Biochemist: Which surface of the target, a peptidyl-prolyl cis-trans isomerase from Bacteroidota, does this 63-residue minibinder cover?

The target sequence is MKRIIFFLFCISFISCKKDLRLFDQDPKTFLIQYGTENPETKVKVHTVGGDFVIKLHTETPLHRANFIRNVKAGYYVSRMFYRNIYRMGIQGGGEYMDQLDFLVPPEYRPEFTHKRGAVAMARYDEGNPDRASSPTEFYIITNEAEARQLNGLYVVFGEVIEGMEVVDAIQAGKEYNERPAIPVFFRIDVVEE

The starting binder is MPNINVTEFTTKEELEELAEEIVDEFKTKEEVIAFIEEQVEEYGESAKPQLYRLLFLIVELLR

In silico complex, binder last:
Amino acid sequence: MKRIIFFLFCISFISCKKDLRLFDQDPKTFLIQYGTENPETKVKVHTVGGDFVIKLHTETPLHRANFIRNVKAGYYVSRMFYRNIYRMGIQGGGEYMDQLDFLVPPEYRPEFTHKRGAVAMARYDEGNPDRASSPTEFYIITNEAEARQLNGLYVVFGEVIEGMEVVDAIQAGKEYNERPAIPVFFRIDVVEE
Amino acid sequence: MPNINVTEFTTKEELEELAEEIVDEFKTKEEVIAFIEEQVEEYGESAKPQLYRLLFLIVELLR
């Protein structure tokens, strides 16, 4: 392995191996503290087809903190958009419970609707009466008309502020039963000053 | 163009090592896309996710 490979491997893949489980810690208490210590609000998503930028809403502090924590831990390195939702949007992130032991408490804000460019957190229906969010799976809206019914049911915690055409291109890809025919992988970084 | 052996069992870590080994064969993203799409045609659908992950990894190294 070359020295460059070792450097990238140590940074990226050590971060990818970081344990995101909370164990006995309360998710709300932990994420409030984490978000205070980690105030970033912008991330960049890199794909082969181009980059796009998401601004995370400070008014959803639990979801913002959780997302930033995943990014900084390297969880979103070489993940994929694995679902095209009925010409409504694209969904990606972690695949069905990568053995995390918590859900993100709901943070519904009526001012954040599933408009075009909205970034929202997926969630399980079964066994989830509080409608708490997945800690890792998110989706991005391309067509508001089909997504309005999700308002108040799923937490919108961000919006695409640059590169929405990249999101459109990902959703425009061929699909079979909501699975993209061409897998799209991505990496997410915090936008630095 | 490099010879590669990517299967449905090739791990993420093996793909990362492979990307580092072959990235110098490419000058542009378009060359990587063409190479990977040719591999998909020749080896079929079974390794398609691994080949597109390799595509992504090589392109990231070219940045």

Structural biologist: Mostly loops bearing target Val48, Ser78 and Ala181 through Phe186, beside strands bearing His46, Asp51 and Arg187. The structures are modeled, and all binding effects are estimates untested by experiment.

Biochemist: The first mutant changes glutamate 20 to arginine and arginine 63 to histidine. Binder Glu20 has no lasting contact, while Arg63 touches target His46, hydrogen-bonds to Thr47's backbone and pairs with Asp51, near the like-charged Arg187. Would this hurt the grip?

Structural biologist: Yes, predicted binding weakens. Neither new residue holds the target, and the pose shifts. The lost salt bridge is a plausible cause, though the changes aren't separated.

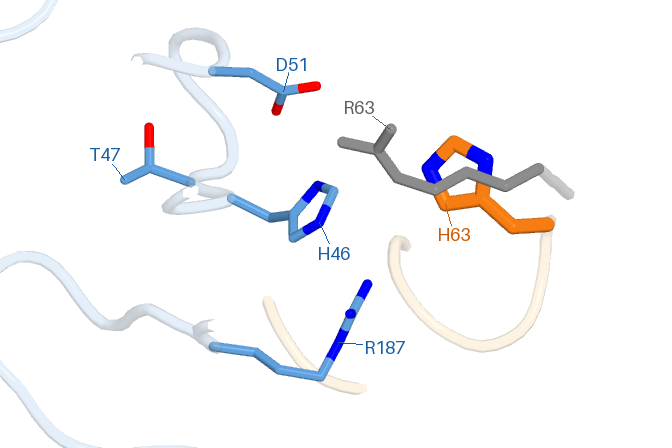
Arginine 63 (gray) to histidine (orange), with target His46, Thr47, Asp51 and Arg187 in blue. Here and below, any dashes link polar atoms that lie close in one sampled model; the description keeps to bonds found in a majority of the models.

Biochemist: Take phenylalanine 56 to glutamine, in helix 3. The ring lies against target Val48, Ser78, Phe185, Phe186 and Arg187. Up, down or flat?

Structural biologist: Far down in the prediction, with no reliable placement on the target. A polar amide probably suits this largely hydrophobic patch poorly.

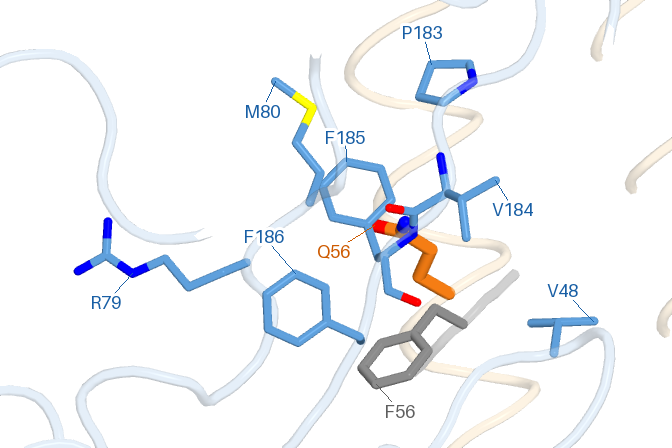
Phenylalanine 56 to glutamine, overlaid on the earlier pose by target Val48, Phe185 and Phe186.

Biochemist: Tyrosine 52 to lysine, with leucine 57 to threonine? The tyrosine rests on target Ile182, Pro183 and Phe185, and the leucine grazes Ser78. Keep or toss?

Structural biologist: Toss; computed binding is much worse, and the pose is uncertain. Both changes reduce nonpolar bulk on helix 3, so either could be responsible.

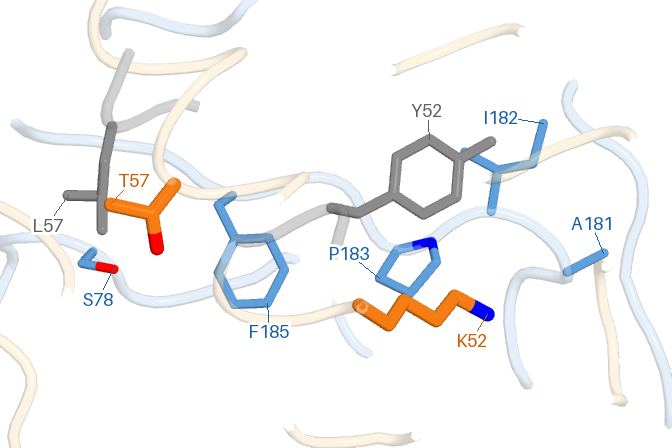
Tyrosine 52 to lysine and leucine 57 to threonine, overlaid by target Ser78, Ile182 and Phe185.

Biochemist: Would phenylalanine 56 to glutamate, replacing the ring between target Val48 and Phe185, bind weaker or stronger than the running best?

Structural biologist: Much weaker, the model predicts, and no convincing complex emerges. Burying a carboxylate there probably costs too much hydration.

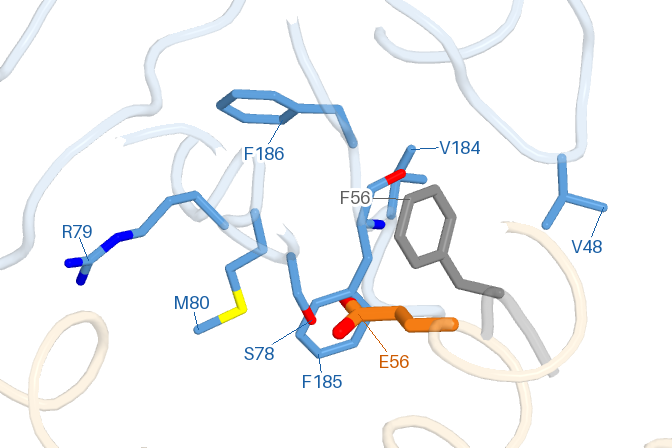
Phenylalanine 56 to glutamate, overlaid by target Val48, Ser78 and Phe185.

Biochemist: Is glutamate 17 to glutamine bad news? That helix 1 residue has no persistent target contact.

Structural biologist: No, the prediction is about neutral. Glutamine makes no steady contact either, which may be why, although binder Arg63 loses its bond to target Thr47. The start remains the running best.

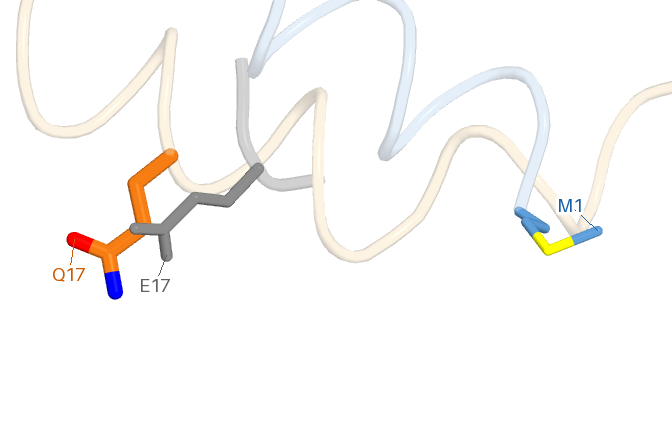
Glutamate 17 to glutamine, with target Met1.

Biochemist: Would phenylalanine 56 to aspartate hurt, where the ring meets target Val48, Phe185 and Phe186?

Structural biologist: Yes, expected binding falls sharply, with no trustworthy pose. Aspartate is short and charged, so it likely leaves the patch poorly covered.

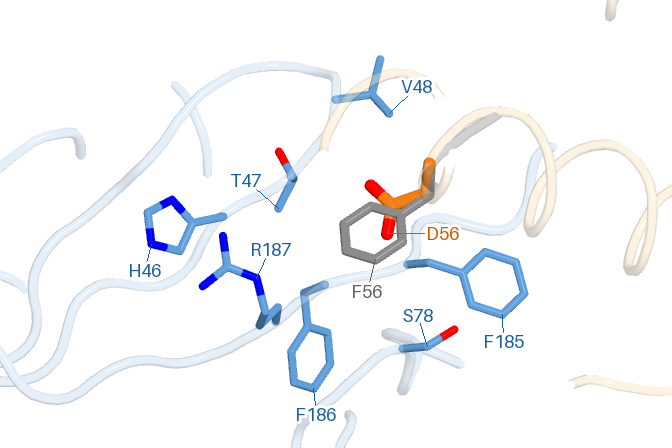
Phenylalanine 56 to aspartate, overlaid by target Val48, Phe185 and Arg187.

Biochemist: Now proline 49 to isoleucine and leucine 57 to phenylalanine. The proline only brushes target Pro183 and Phe185, and the leucine Ser78. Up, down or flat?

Structural biologist: Up, by prediction, making this the running best. Binder Ile49 settles against target Phe185, and binder Phe57 against target Ser78. Binder Lys48 and Leu55 gain packing on target Pro183 and Val48 respectively, while helix 1 loses contacts with target Val77 and Phe13. Fuller packing probably helps, and removing proline may steady helix 3, but neither change earns the credit alone.

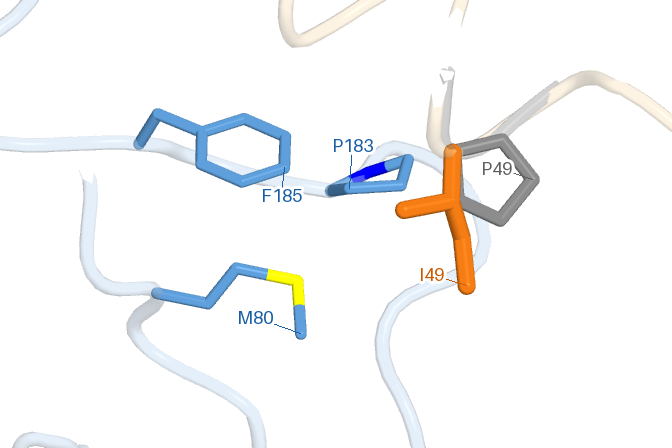
Proline 49 to isoleucine, with target Met80, Pro183 and Phe185.

Biochemist: With those carried forward, take tyrosine 52 to methionine. The ring now touches target Ile182 and Pro183. Weaker or stronger?

Structural biologist: Weaker, in the model. Methionine reaches both residues and target Phe185, but binder Lys48 loses its contacts with target Ala181 and Pro183. Perhaps a rigid ring positions this end of the helix better than a flexible chain.

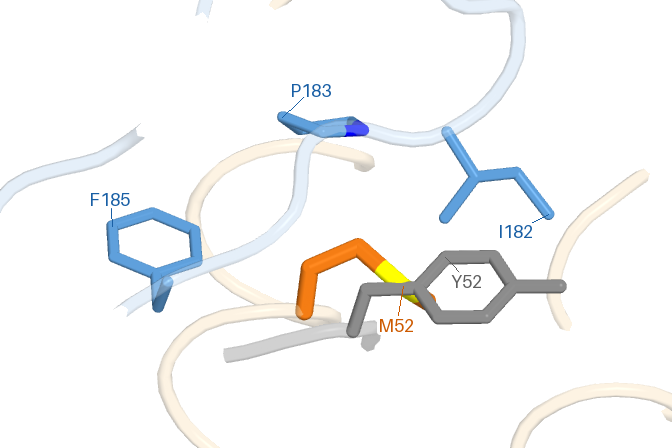
Tyrosine 52 to methionine, with target Ile182, Pro183 and Phe185.

Biochemist: Is isoleucine 33 to valine with phenylalanine 56 to leucine bad news? The isoleucine, in helix 2, leans on target Val48, part of the patch under the ring.

Structural biologist: Yes, predicted binding suffers greatly, and the binder's position is unresolved. Both side chains stay hydrophobic but shrink, possibly loosening the fit around target Val48. This pair cannot tell us which matters.

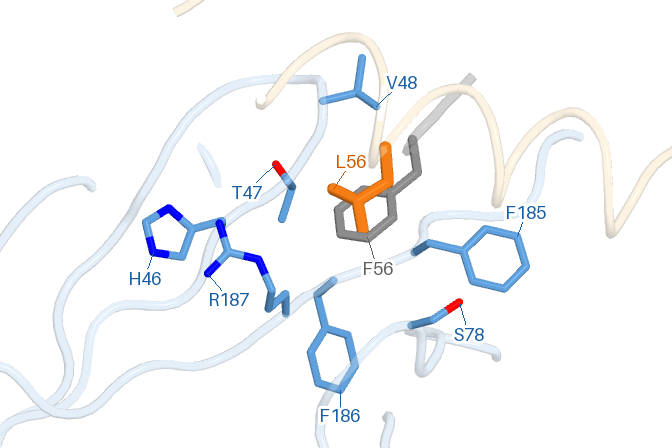
Phenylalanine 56 to leucine, with target Val48, Phe185 and Phe186.

Biochemist: Would lysine 48 to tryptophan with tyrosine 52 to valine hurt? The lysine bonds to target Ala181's backbone, the tyrosine touches target Ile182, and both meet Pro183.

Structural biologist: Yes, badly, according to the prediction, which offers no dependable pose. Tryptophan may crowd that loop, or valine may be too short to cover it.

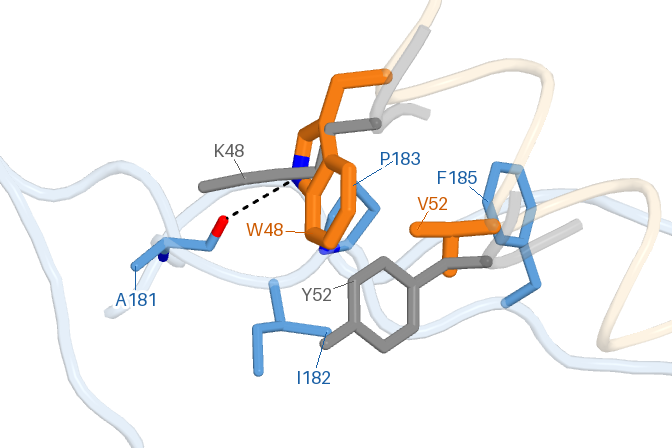
Lysine 48 to tryptophan and tyrosine 52 to valine, with target Ala181, Ile182 and Pro183.

Biochemist: Consider lysine 29 to glutamine and arginine 63 to alanine. The lysine touches target Val48 and bonds to its backbone, while the arginine engages target Thr47 and Asp51. Up, down or flat?

Structural biologist: Down, as computed. Glutamine preserves the lysine's contacts, but alanine holds nothing, and binder Ile33 and Leu55 slip off target Val48. Suspicion again falls on the missing salt bridge, without isolating it.

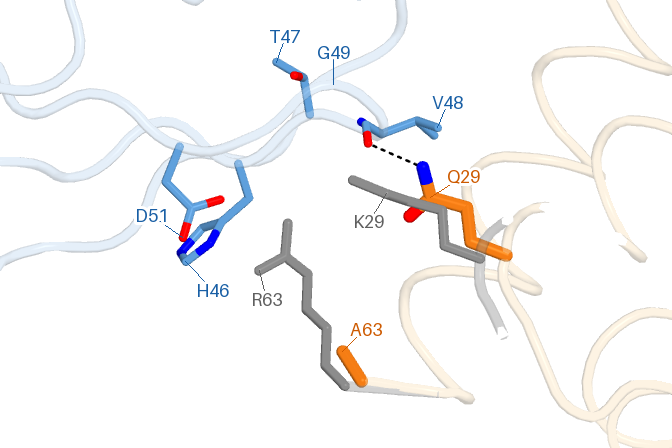
Lysine 29 to glutamine and arginine 63 to alanine, with target Thr47, Val48 and Asp51.

Biochemist: Glutamate 60 to arginine, where the helix 3 glutamate forms a salt bridge with target Arg187: keep or toss?

Structural biologist: Toss; modeled binding drops steeply, with no credible complex. Two positive charges would face each other, probably turning attraction into repulsion.

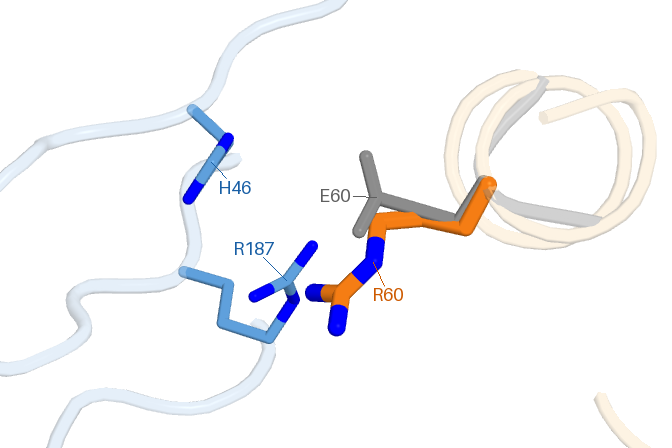
Glutamate 60 to arginine, overlaid by target His46 and Arg187.

Biochemist: How about isoleucine 33 to valine with arginine 53 to serine? The isoleucine contacts target Val48, while the arginine hydrogen-bonds to target Ser78, both backbone and side chain, and lies on Phe185. Weaker or stronger?

Structural biologist: Far weaker is the prediction, with the pose in doubt. Serine may lack the reach, though the valine also appears in another poorly faring pair and could contribute.

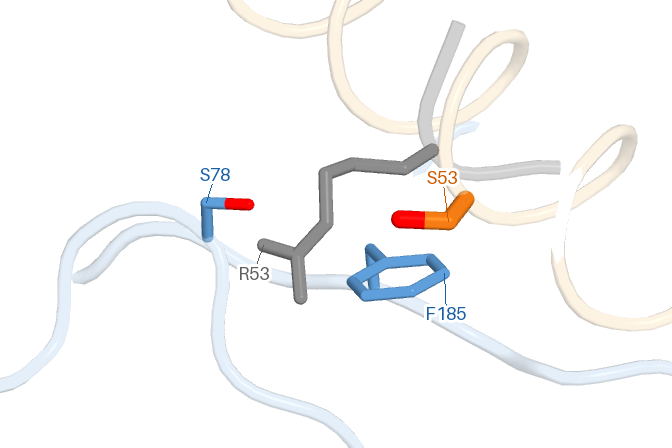
Arginine 53 to serine, overlaid by target Ser78 and Phe185.

Biochemist: Is arginine 53 to asparagine alone bad news, given those contacts with target Ser78 and Phe185?

Structural biologist: No, expected binding is about level. Asparagine loses the backbone bond but retains the side-chain bond and the packing, which apparently suffice. The running best keeps its arginine.

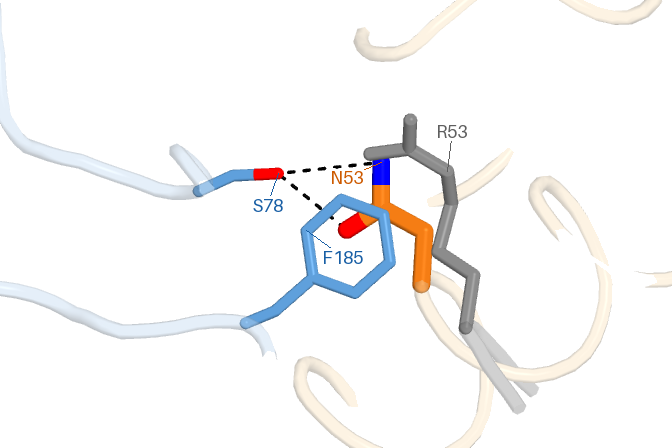
Arginine 53 to asparagine, with target Ser78 and Phe185.

Biochemist: Would lysine 12 to glutamate hurt? This helix 1 lysine now just skims target Ser78.

Structural biologist: No, predicted binding improves, and the change joins the running best. Glutamate lightly touches target Lys17, Val77 and Ser78, while binder Leu55 leaves target Val48. Such faint contacts explain little, but a negative charge may suit the neighborhood of target Lys17.

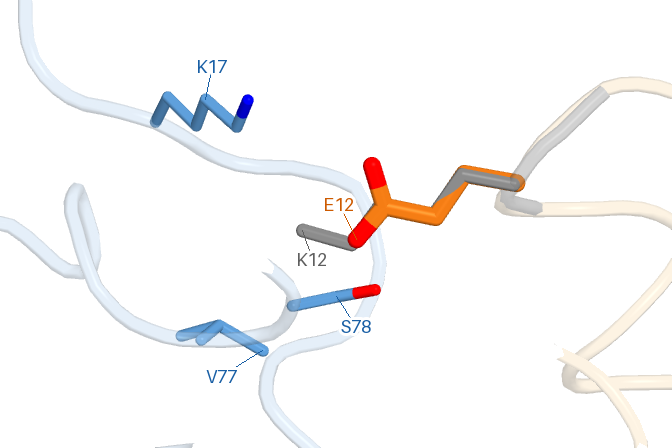
Lysine 12 to glutamate, with the old binder overlaid on the new pose by target Lys17, Val77 and Ser78.

Biochemist: On that background, take phenylalanine 56 to glutamine. The ring sits against target Val48, Phe185, Phe186 and Arg187. Up, down or flat?

Structural biologist: Sharply down in the model, without a settled pose. The patch still seems to need a nonpolar partner.

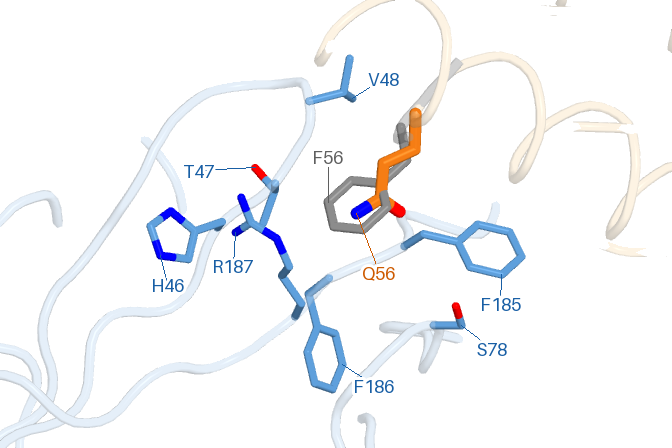
Phenylalanine 56 to glutamine, with target Val48, Phe185, Phe186 and Arg187.

Biochemist: Tyrosine 43 to leucine, with phenylalanine 56 to leucine? The helix 2 tyrosine has no stable target contact, and the phenylalanine covers that same patch. Keep or toss?

Structural biologist: Keep; predicted binding improves, giving a new running best. Binder Leu56 fits against target Thr47, Ser78, Phe185 and Phe186. Binder Ile49, Arg53 and Leu55 gain packing on target Phe185, Ser78 and Val48 respectively, though binder Arg63 loses its bond to target Thr47. Leucine may let helix 3 nestle closer, but the changes aren't separated. Its earlier poor showing may reflect the accompanying valine 33 or other differences in background.

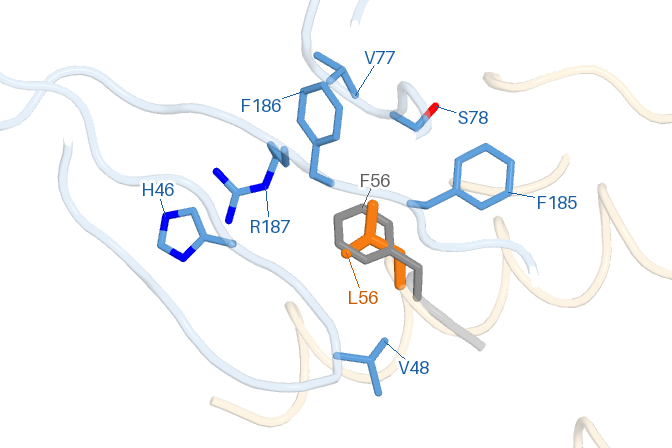
Phenylalanine 56 to leucine, with target Ser78, Phe185 and Phe186.

Biochemist: Which design is best overall?

Structural biologist: That one, predicted to bind far better than the start, with a confidently modeled interface. It carries Glu12, Leu43, Ile49, Leu56 and Phe57, and its Glu12 now forms a salt bridge with target Lys17 and a hydrogen bond with target Ser78.

Its sequence is MPNINVTEFTTEEELEELAEEIVDEFKTKEEVIAFIEEQVEELGESAKIQLYRLLLFIVELLR

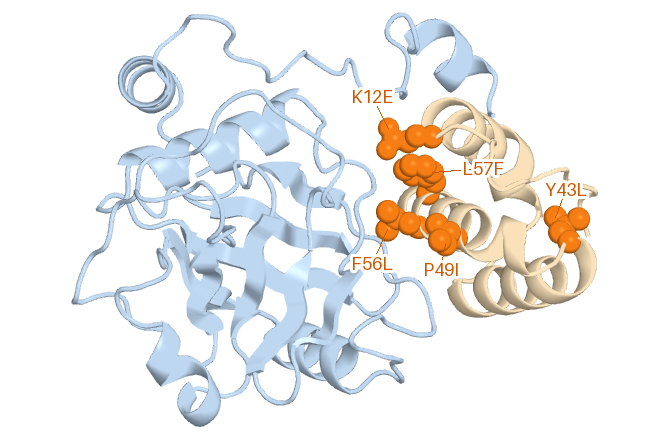
The final complex, with the target pale blue, the binder pale orange and side chains differing from the start as orange spheres.

Biochemist: So what does this target want from a binder?

Structural biologist: The predictions favor a hydrophobic face on helix 3: phenylalanine or, in a suitable background, leucine at 56, tyrosine at 52, and Ile49 together with Phe57. Binder Ile33, Leu55 and Val59 surround target Val48, while arginine or asparagine at binder position 53 hydrogen-bonds to target Ser78.

Around that core they favor complementary charges, pairing binder Glu12, Glu60 and Arg63 with target Lys17, Arg187 and Asp51 respectively. They disfavor amides or acids at binder position 56, methionine at 52 and arginine at 60. Replacing binder Arg63 or shortening Ile33 also looks risky, though that evidence comes only from paired changes.